# Substitutions at the interface of a minibinder against TusA

The starting design is an 80-residue minibinder that rests its first and fourth helices against a mostly helical face of the sulfur carrier protein TusA. All structures and outcomes come from a prediction model's assessment of the interface, with nothing measured in the laboratory.

Target sequence: MTDFTPDAILDATGLNCPEPVMMLHQHVRNLAAGGLLKVIATDPSTRRDIPKFCNFLGHELLQQQEDAGTFLYWIRKKAD

Starting binder sequence: SAARVRRMAARVADFIVDFAKDLPELRELMRQLRRARGSPRRVLRVTRRIINKLRREVKDREVADLFQFVHNRLARMVAQ

Predicted structure:
Amino acid sequence: MTDFTPDAILDATGLNCPEPVMMLHQHVRNLAAGGLLKVIATDPSTRRDIPKFCNFLGHELLQQQEDAGTFLYWIRKKAD
Amino acid sequence: SAARVRRMAARVADFIVDFAKDLPELRELMRQLRRARGSPRRVLRVTRRIINKLRREVKDREVADLFQFVHNRLARMVAQ
Repeated sequence: MTDFTPDAILDATGLNCPEPVMMLHQHVRNLAAGGLLKVIATDPSTRRDIPKFCNFLGHELLQQQEDAGTFLYWIRKKAD
Repeated sequence: SAARVRRMAARVADFIVDFAKDLPELRELMRQLRRARGSPRRVLRVTRRIINKLRREVKDREVADLFQFVHNRLARMVAQ
């Protein structure tokens, strides 16, 4: 199973660091605890930055995929 | 381009203000950051002061590390 059903999707395609991380934060704030966010990005630096953000704030990076210059991340908002 | 850096500095300032808007310890620094919004160098300076205060007084490692990440990326753009 390579695709979870997300509660929200962030389209960060065409955005460069630090914008994807800043927008990720905004979207995660709007989720209920335990909510699932799918992030779609094209900046290669998100491969380091998004896992680092999840670690910083205690969110769970469930899955990370890469396909032809597109990077996908599934993130579960931490429980309180 | 200088215009791109100025726009990113404004976005960074707005992100930090929104993230920390209800922390009374940071109220004066948030005012300074809003006033610095159009100047990348001033945004970097005020953000560094915010990070230092978070680490020393609020002791919120996760938020301080997030702001440090965003600060460092903007600093690299300014140095280009």

On binder helix 1, Met8, Val12, Phe15 and Phe19 cover target Pro18, Glu19, Met22 and His25, while binder Arg11 and Asp18 form salt bridges with target Glu19 and Arg29, respectively. Helix 4 stretches from target Phe56 to the loop residue Cys17. Each variant is compared with the parent sequence, meaning the best design up to that point.

## D18S + R61E + E62D

Binder Asp18 pairs with target Arg29, binder Glu62 lies against target Phe56 and Leu57, and binder Arg61 has no consistent partner. With all three replaced, the variant ranks lower and cannot be placed reliably. Loss of the salt bridge may contribute.

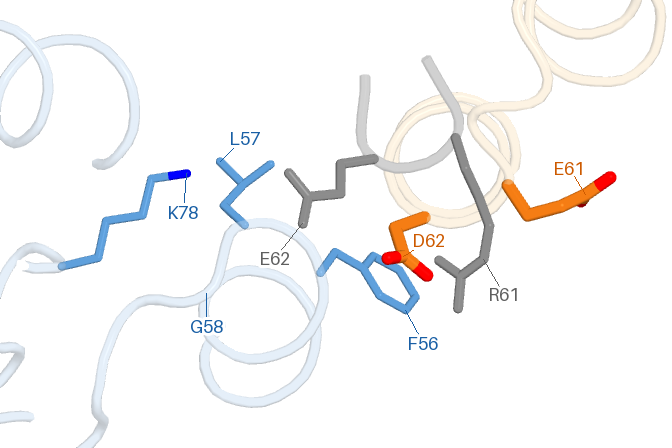
E62D and R61E near target Phe56 and Leu57, with old side chains in gray, new ones in orange and target residues in blue. Here and below, any dashes link polar atoms that lie close in one sampled model; a bond that most other predictions lack is treated as absent in the text.

## V12M + E62V + D65Y

These substitutions alter binder Val12, which touches target Met22, and two acidic residues that meet target Phe56. Predicted binding is weaker. No dependable pose emerges to explain it, although crowding by the larger side chains is possible.

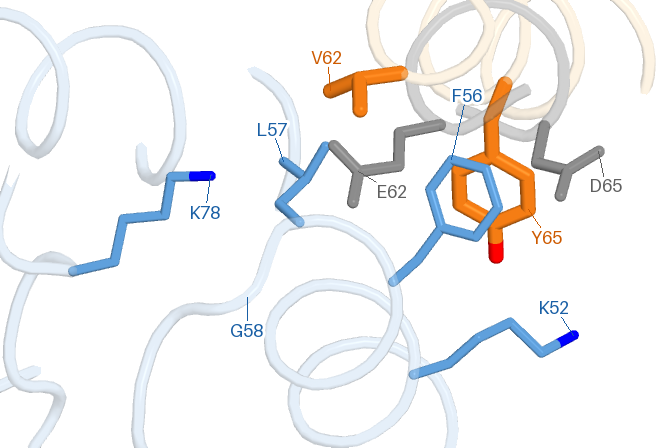
E62V and D65Y beside target Lys52, Phe56 and Leu57.

## V12Y + R73E

Tyrosine replaces the valine facing target Met22, and glutamate replaces binder Arg73, which contacts target Pro18 and hydrogen-bonds to the Cys17 backbone. By the model, this variant is less likely to bind. Its placement is uncertain; either the bulky ring or glutamate's inability to donate a hydrogen bond could be responsible.

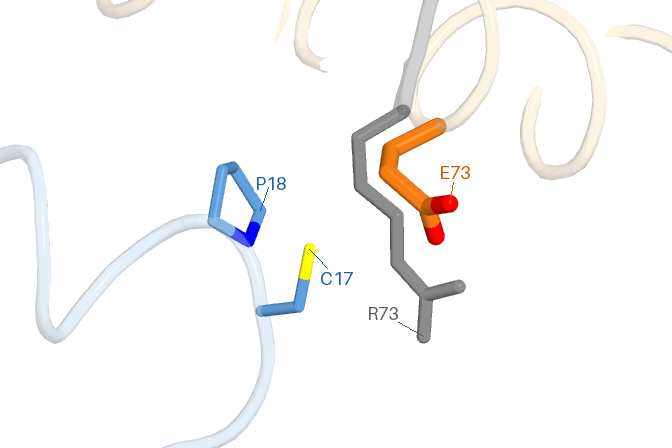
R73E beside target Cys17 and Pro18.

## L66Y + F69S

Binder Leu66 rests on target Phe53, and binder Phe69 on target Cys17, Val21 and Asp49. Changing them to tyrosine and serine leaves the ranking about level, and the starting design remains the parent sequence. In a shifted pose, Tyr66 reaches target Val21 and Asp49 and hydrogen-bonds to the Pro18 backbone, while binder Ser69 only grazes target Cys17. The new ring may compensate for the one removed.

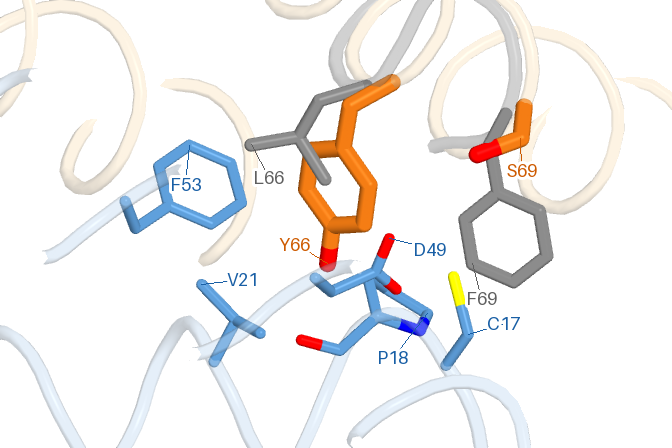
L66Y and F69S near target Pro18, Val21 and Asp49, with the old binder overlaid on the new pose.

## M8W + V12F + R73F

Aromatic residues replace three binder side chains that together cover target Cys17, Pro18, Glu19 and Met22. Predicted affinity is lower, and the model settles on no clear arrangement. This patch may lack room for the rings. All three variants that enlarge binder Val12 rank lower, though none changes it alone.

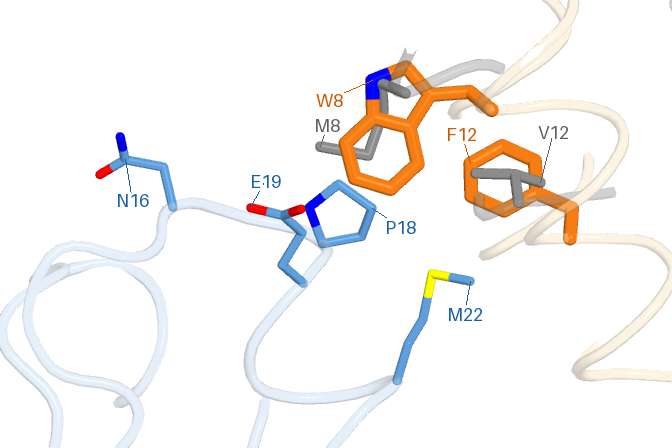
M8W and V12F near target Pro18, Glu19 and Met22.

## D60E + V63A + R73S

Of these binder positions, only Arg73 steadily contacts the target, at Cys17 and Pro18. The variant ranks higher and becomes the parent sequence. Ser73 touches target Pro18 without the former backbone hydrogen bond, while binder Glu60 and Ala63 have no lasting contacts. A small residue may fit better beside the target loop, but the gain belongs to the three substitutions together.

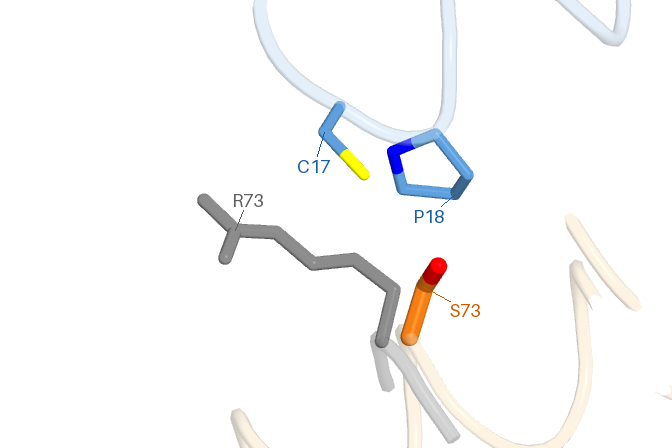
R73S beside target Cys17 and Pro18.

## F15V + S73E

Valine replaces binder Phe15, which now spans target Met22, His25 and Gln26, and glutamate replaces the serine beside target Pro18. Predicted binding is far weaker, with no trustworthy pose. Removing the ring probably sacrifices central packing, and a negative charge near the target loop may add a penalty.

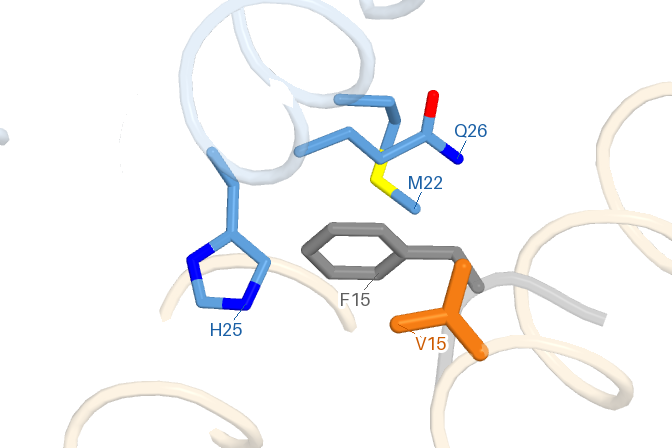
F15V with target Met22, His25 and Gln26.

## F69M

Binder Phe69, lying against target Val21 and Asp49, becomes methionine. This single substitution is predicted to stabilize the complex greatly and is carried forward. Met69 keeps both partners and adds target Cys17 and Pro18.

The binder also shifts: its Arg11 trades packing on target Glu19 for Met22, its Phe15 reaches target Val21, and its Asp18 hydrogen-bonds to target His25, while its Met8 leaves target Pro18 and Glu19. Removing the rigid ring plausibly lets both helices seat better.

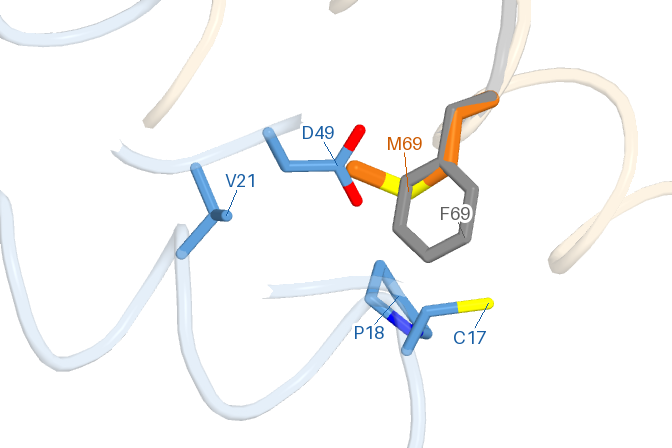
F69M among target Cys17, Pro18, Val21 and Asp49, with the old binder overlaid on the new pose.

## D65W + L66S + R76S

In the new parent sequence, binder Asp65 forms a salt bridge with target Lys52, and binder Leu66 sits among target Asp49, Lys52 and Phe53. Binder Arg76 has no regular partner. Replacing all three makes the variant rank far lower. Trp65 lies on target Lys52 and Phe56, Ser66 hydrogen-bonds to target His25, and binder Phe15 and Phe19 lose target Val21 and Phe53, respectively. The new contacts probably cannot repay the loss of a charge pair and a hydrophobic anchor.

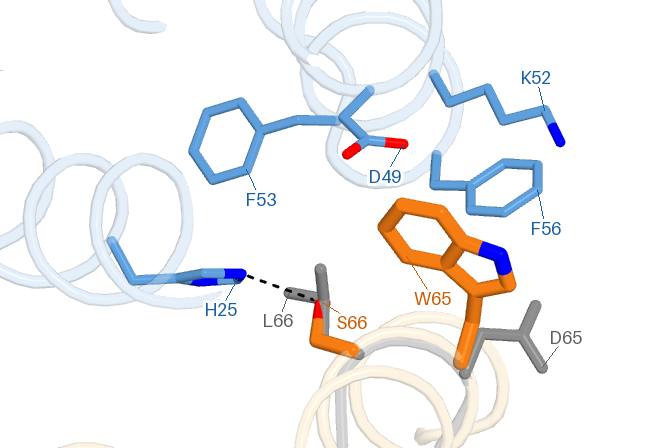
D65W and L66S near target His25, Lys52 and Phe53, with the old binder overlaid on the new pose.

## E62D + M69S

Binder Glu62, which touches target Lys52 and hydrogen-bonds to Asn55, is shortened to aspartate. Serine replaces the methionine among target Cys17, Pro18, Val21 and Asp49. Predicted affinity is higher, and both substitutions enter the parent sequence.

Asp62 forms a salt bridge with target Lys52, and Ser69 hydrogen-bonds to target Arg48 and Asp49. Binder Leu66 picks up target Val21, and binder Met8 returns to target Pro18 and Glu19. Polar partners seem to suit this charged patch, although neither substitution is isolated here.

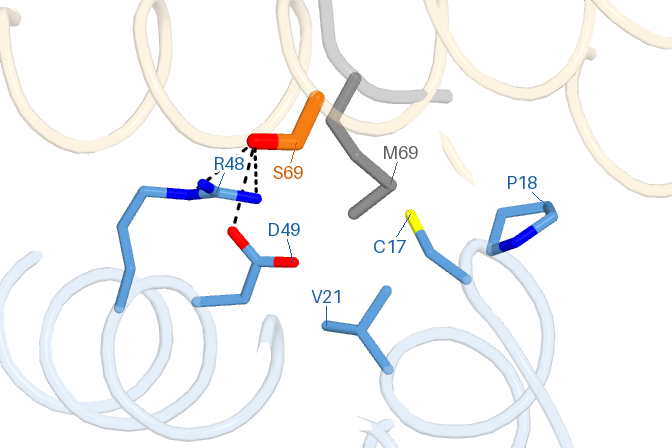
M69S near target Val21, Arg48 and Asp49.

## F19M + E60L

Binder Phe19 now contacts target His25, Phe53, Phe56 and Leu57, and binder Glu60, in a loop, leans on target Phe56. With methionine and leucine in their places, predicted binding is essentially unchanged, so the parent sequence stays. Met19 keeps the ring's partners, suggesting that it fills the same space, while Leu60 merely brushes target Phe56.

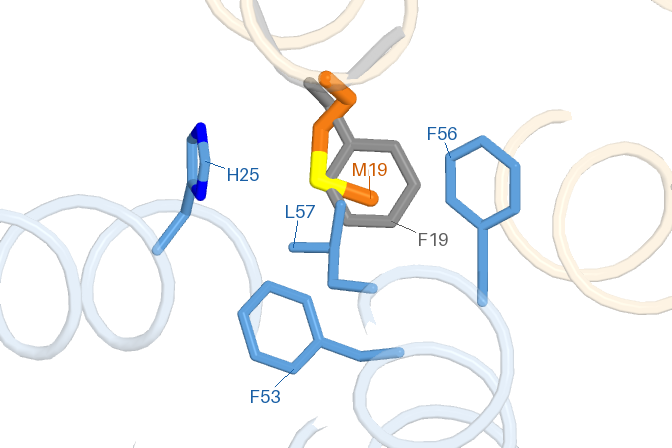
F19M among target His25, Phe53, Phe56 and Leu57.

## F19M + A20L + S39N

The same methionine is combined with substitutions at binder Ala20, which skims target Phe56, and binder Ser39, a loop residue without steady contacts. The variant ranks about the same and is not retained. Leu20 packs against target Phe56, but binder Ser73 loses a hydrogen bond that it makes to the target Cys17 backbone in the parent sequence. These effects may offset each other.

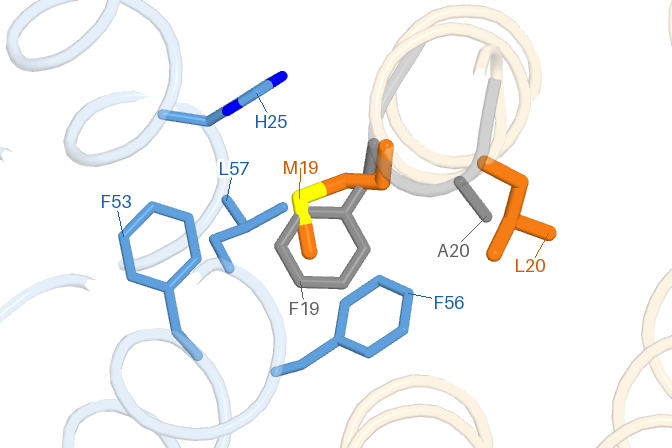
F19M and A20L near target His25, Phe53, Phe56 and Leu57.

## F19L

Leucine alone replaces binder Phe19 in the largely aromatic patch around target Phe53. By the model, binding is about as likely as before, and the parent sequence is kept. Leu19 retains target His25, Phe53 and Leu57 but not Phe56, while binder Asp62 gains target Asn55. A ring appears unnecessary at this position.

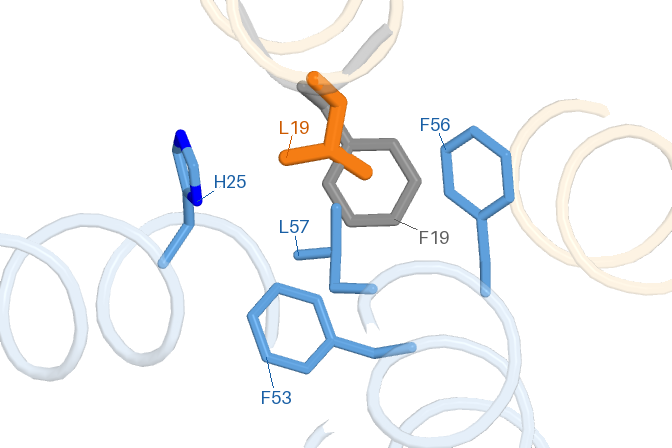
F19L among target His25, Phe53, Phe56 and Leu57.

## M8R + R11P + F19D

Binder Met8 covers target Pro18 and Glu19, binder Arg11 pairs with target Glu19 and touches Met22, and binder Phe19 fills the aromatic patch. Replacing the three is predicted to destabilize the complex severely, and no reliable pose remains. Proline probably disrupts helix 1, and aspartate would be costly to bury among nonpolar side chains, but their effects cannot be separated from that of M8R.

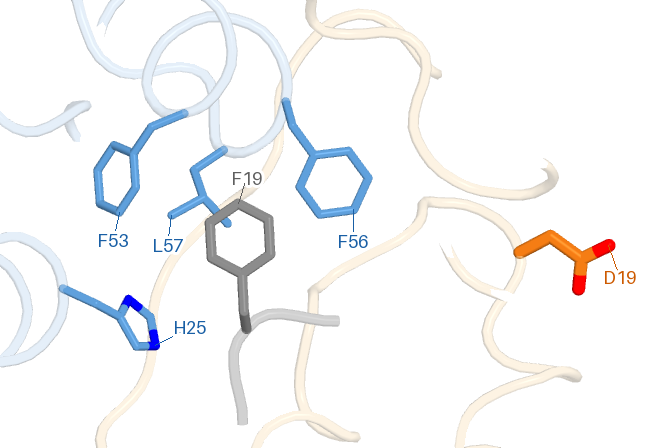
F19D near target His25, Phe53, Phe56 and Leu57, with the variant overlaid on the earlier design's pose.

## F15W + E60K + D65P

This variant changes binder Phe15, on target Val21, Met22 and His25; binder Glu60, on target Phe56; and binder Asp65, paired with target Lys52. Predicted affinity is much lower. Trp15 keeps the old partners and hydrogen-bonds to target His25, while binder Asp18 loses its own bond to that histidine. Lys60 has no steady contact, and Pro65 scarcely reaches target Arg48 and Lys52. Proline is a plausible cause, since it removes a salt bridge and may distort helix 4.

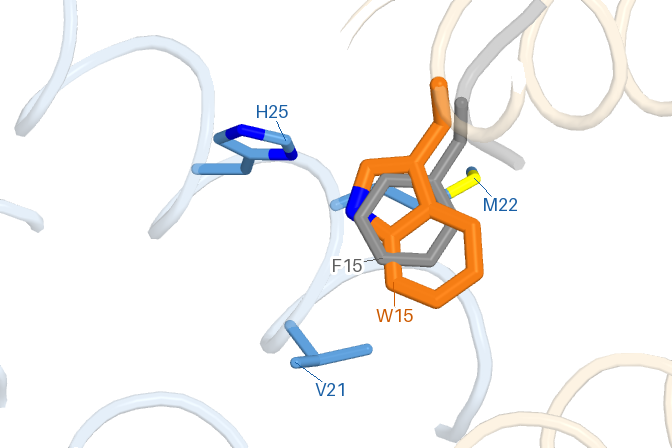
F15W with target Val21, Met22 and His25.

## F19M

Methionine now replaces binder Phe19 on its own, facing target His25, Phe53, Phe56 and Leu57. Predicted binding holds roughly steady, and the substitution is not adopted. Those contacts all persist, again suggesting that a flexible nonpolar chain suffices. Binder Asp62 gains target Asn55, while binder Ser69 loses its hydrogen bond to target Arg48.

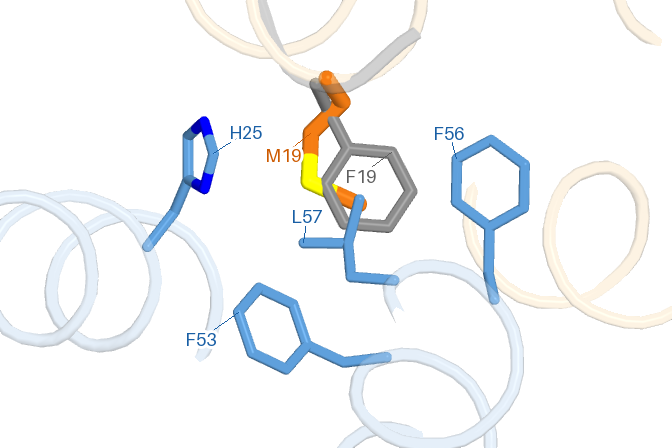
F19M with target His25, Phe53, Phe56 and Leu57.

## The final design and what the predictions favor

The best design carries D60E + E62D + V63A + F69S + R73S relative to the start. It ranks far higher than the starting design, and its interface is predicted with confidence.

Final binder sequence: SAARVRRMAARVADFIVDFAKDLPELRELMRQLRRARGSPRRVLRVTRRIINKLRREVKERDAADLFQSVHNSLARMVAQ

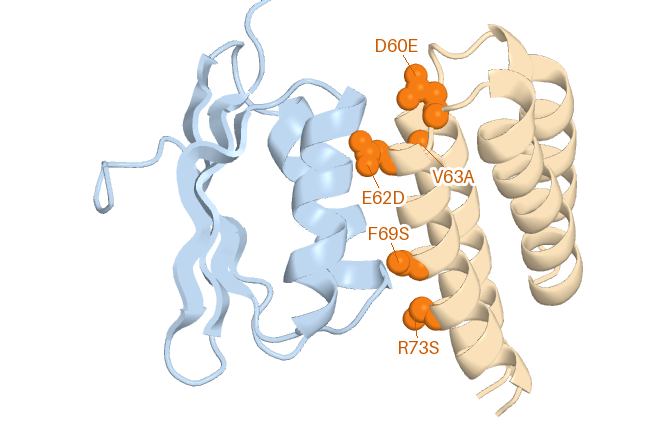
The final complex, with the target in pale blue, the binder in pale orange and side chains that differ from the start as orange spheres.

The predictions favor a nonpolar center: binder Met8 and Val70 on target Pro18, binder Phe15 across target Val21, Met22 and His25, and binder Leu66 against target Val21 and Phe53. Binder position 19 suits a sizable hydrophobic residue, with phenylalanine, methionine and leucine ranking alike.

Around this center, they favor complementary charges, with binder Arg11 opposite target Glu19, binder Asp18 opposite target Arg29, and binder Asp62 and Asp65 opposite target Lys52. Binder position 69 prefers methionine to phenylalanine, and serine bonded to target Arg48 and Asp49 ranks higher still when accompanied by E62D. A small polar residue at binder position 73 fits beside target Cys17.

The predictions disfavor variants with proline in either contact helix, larger residues at binder position 12, small ones at 15 or 66, or acidic ones at 19 or 73. Each of these cautions rests on combined substitutions, so the individual penalties remain inferences.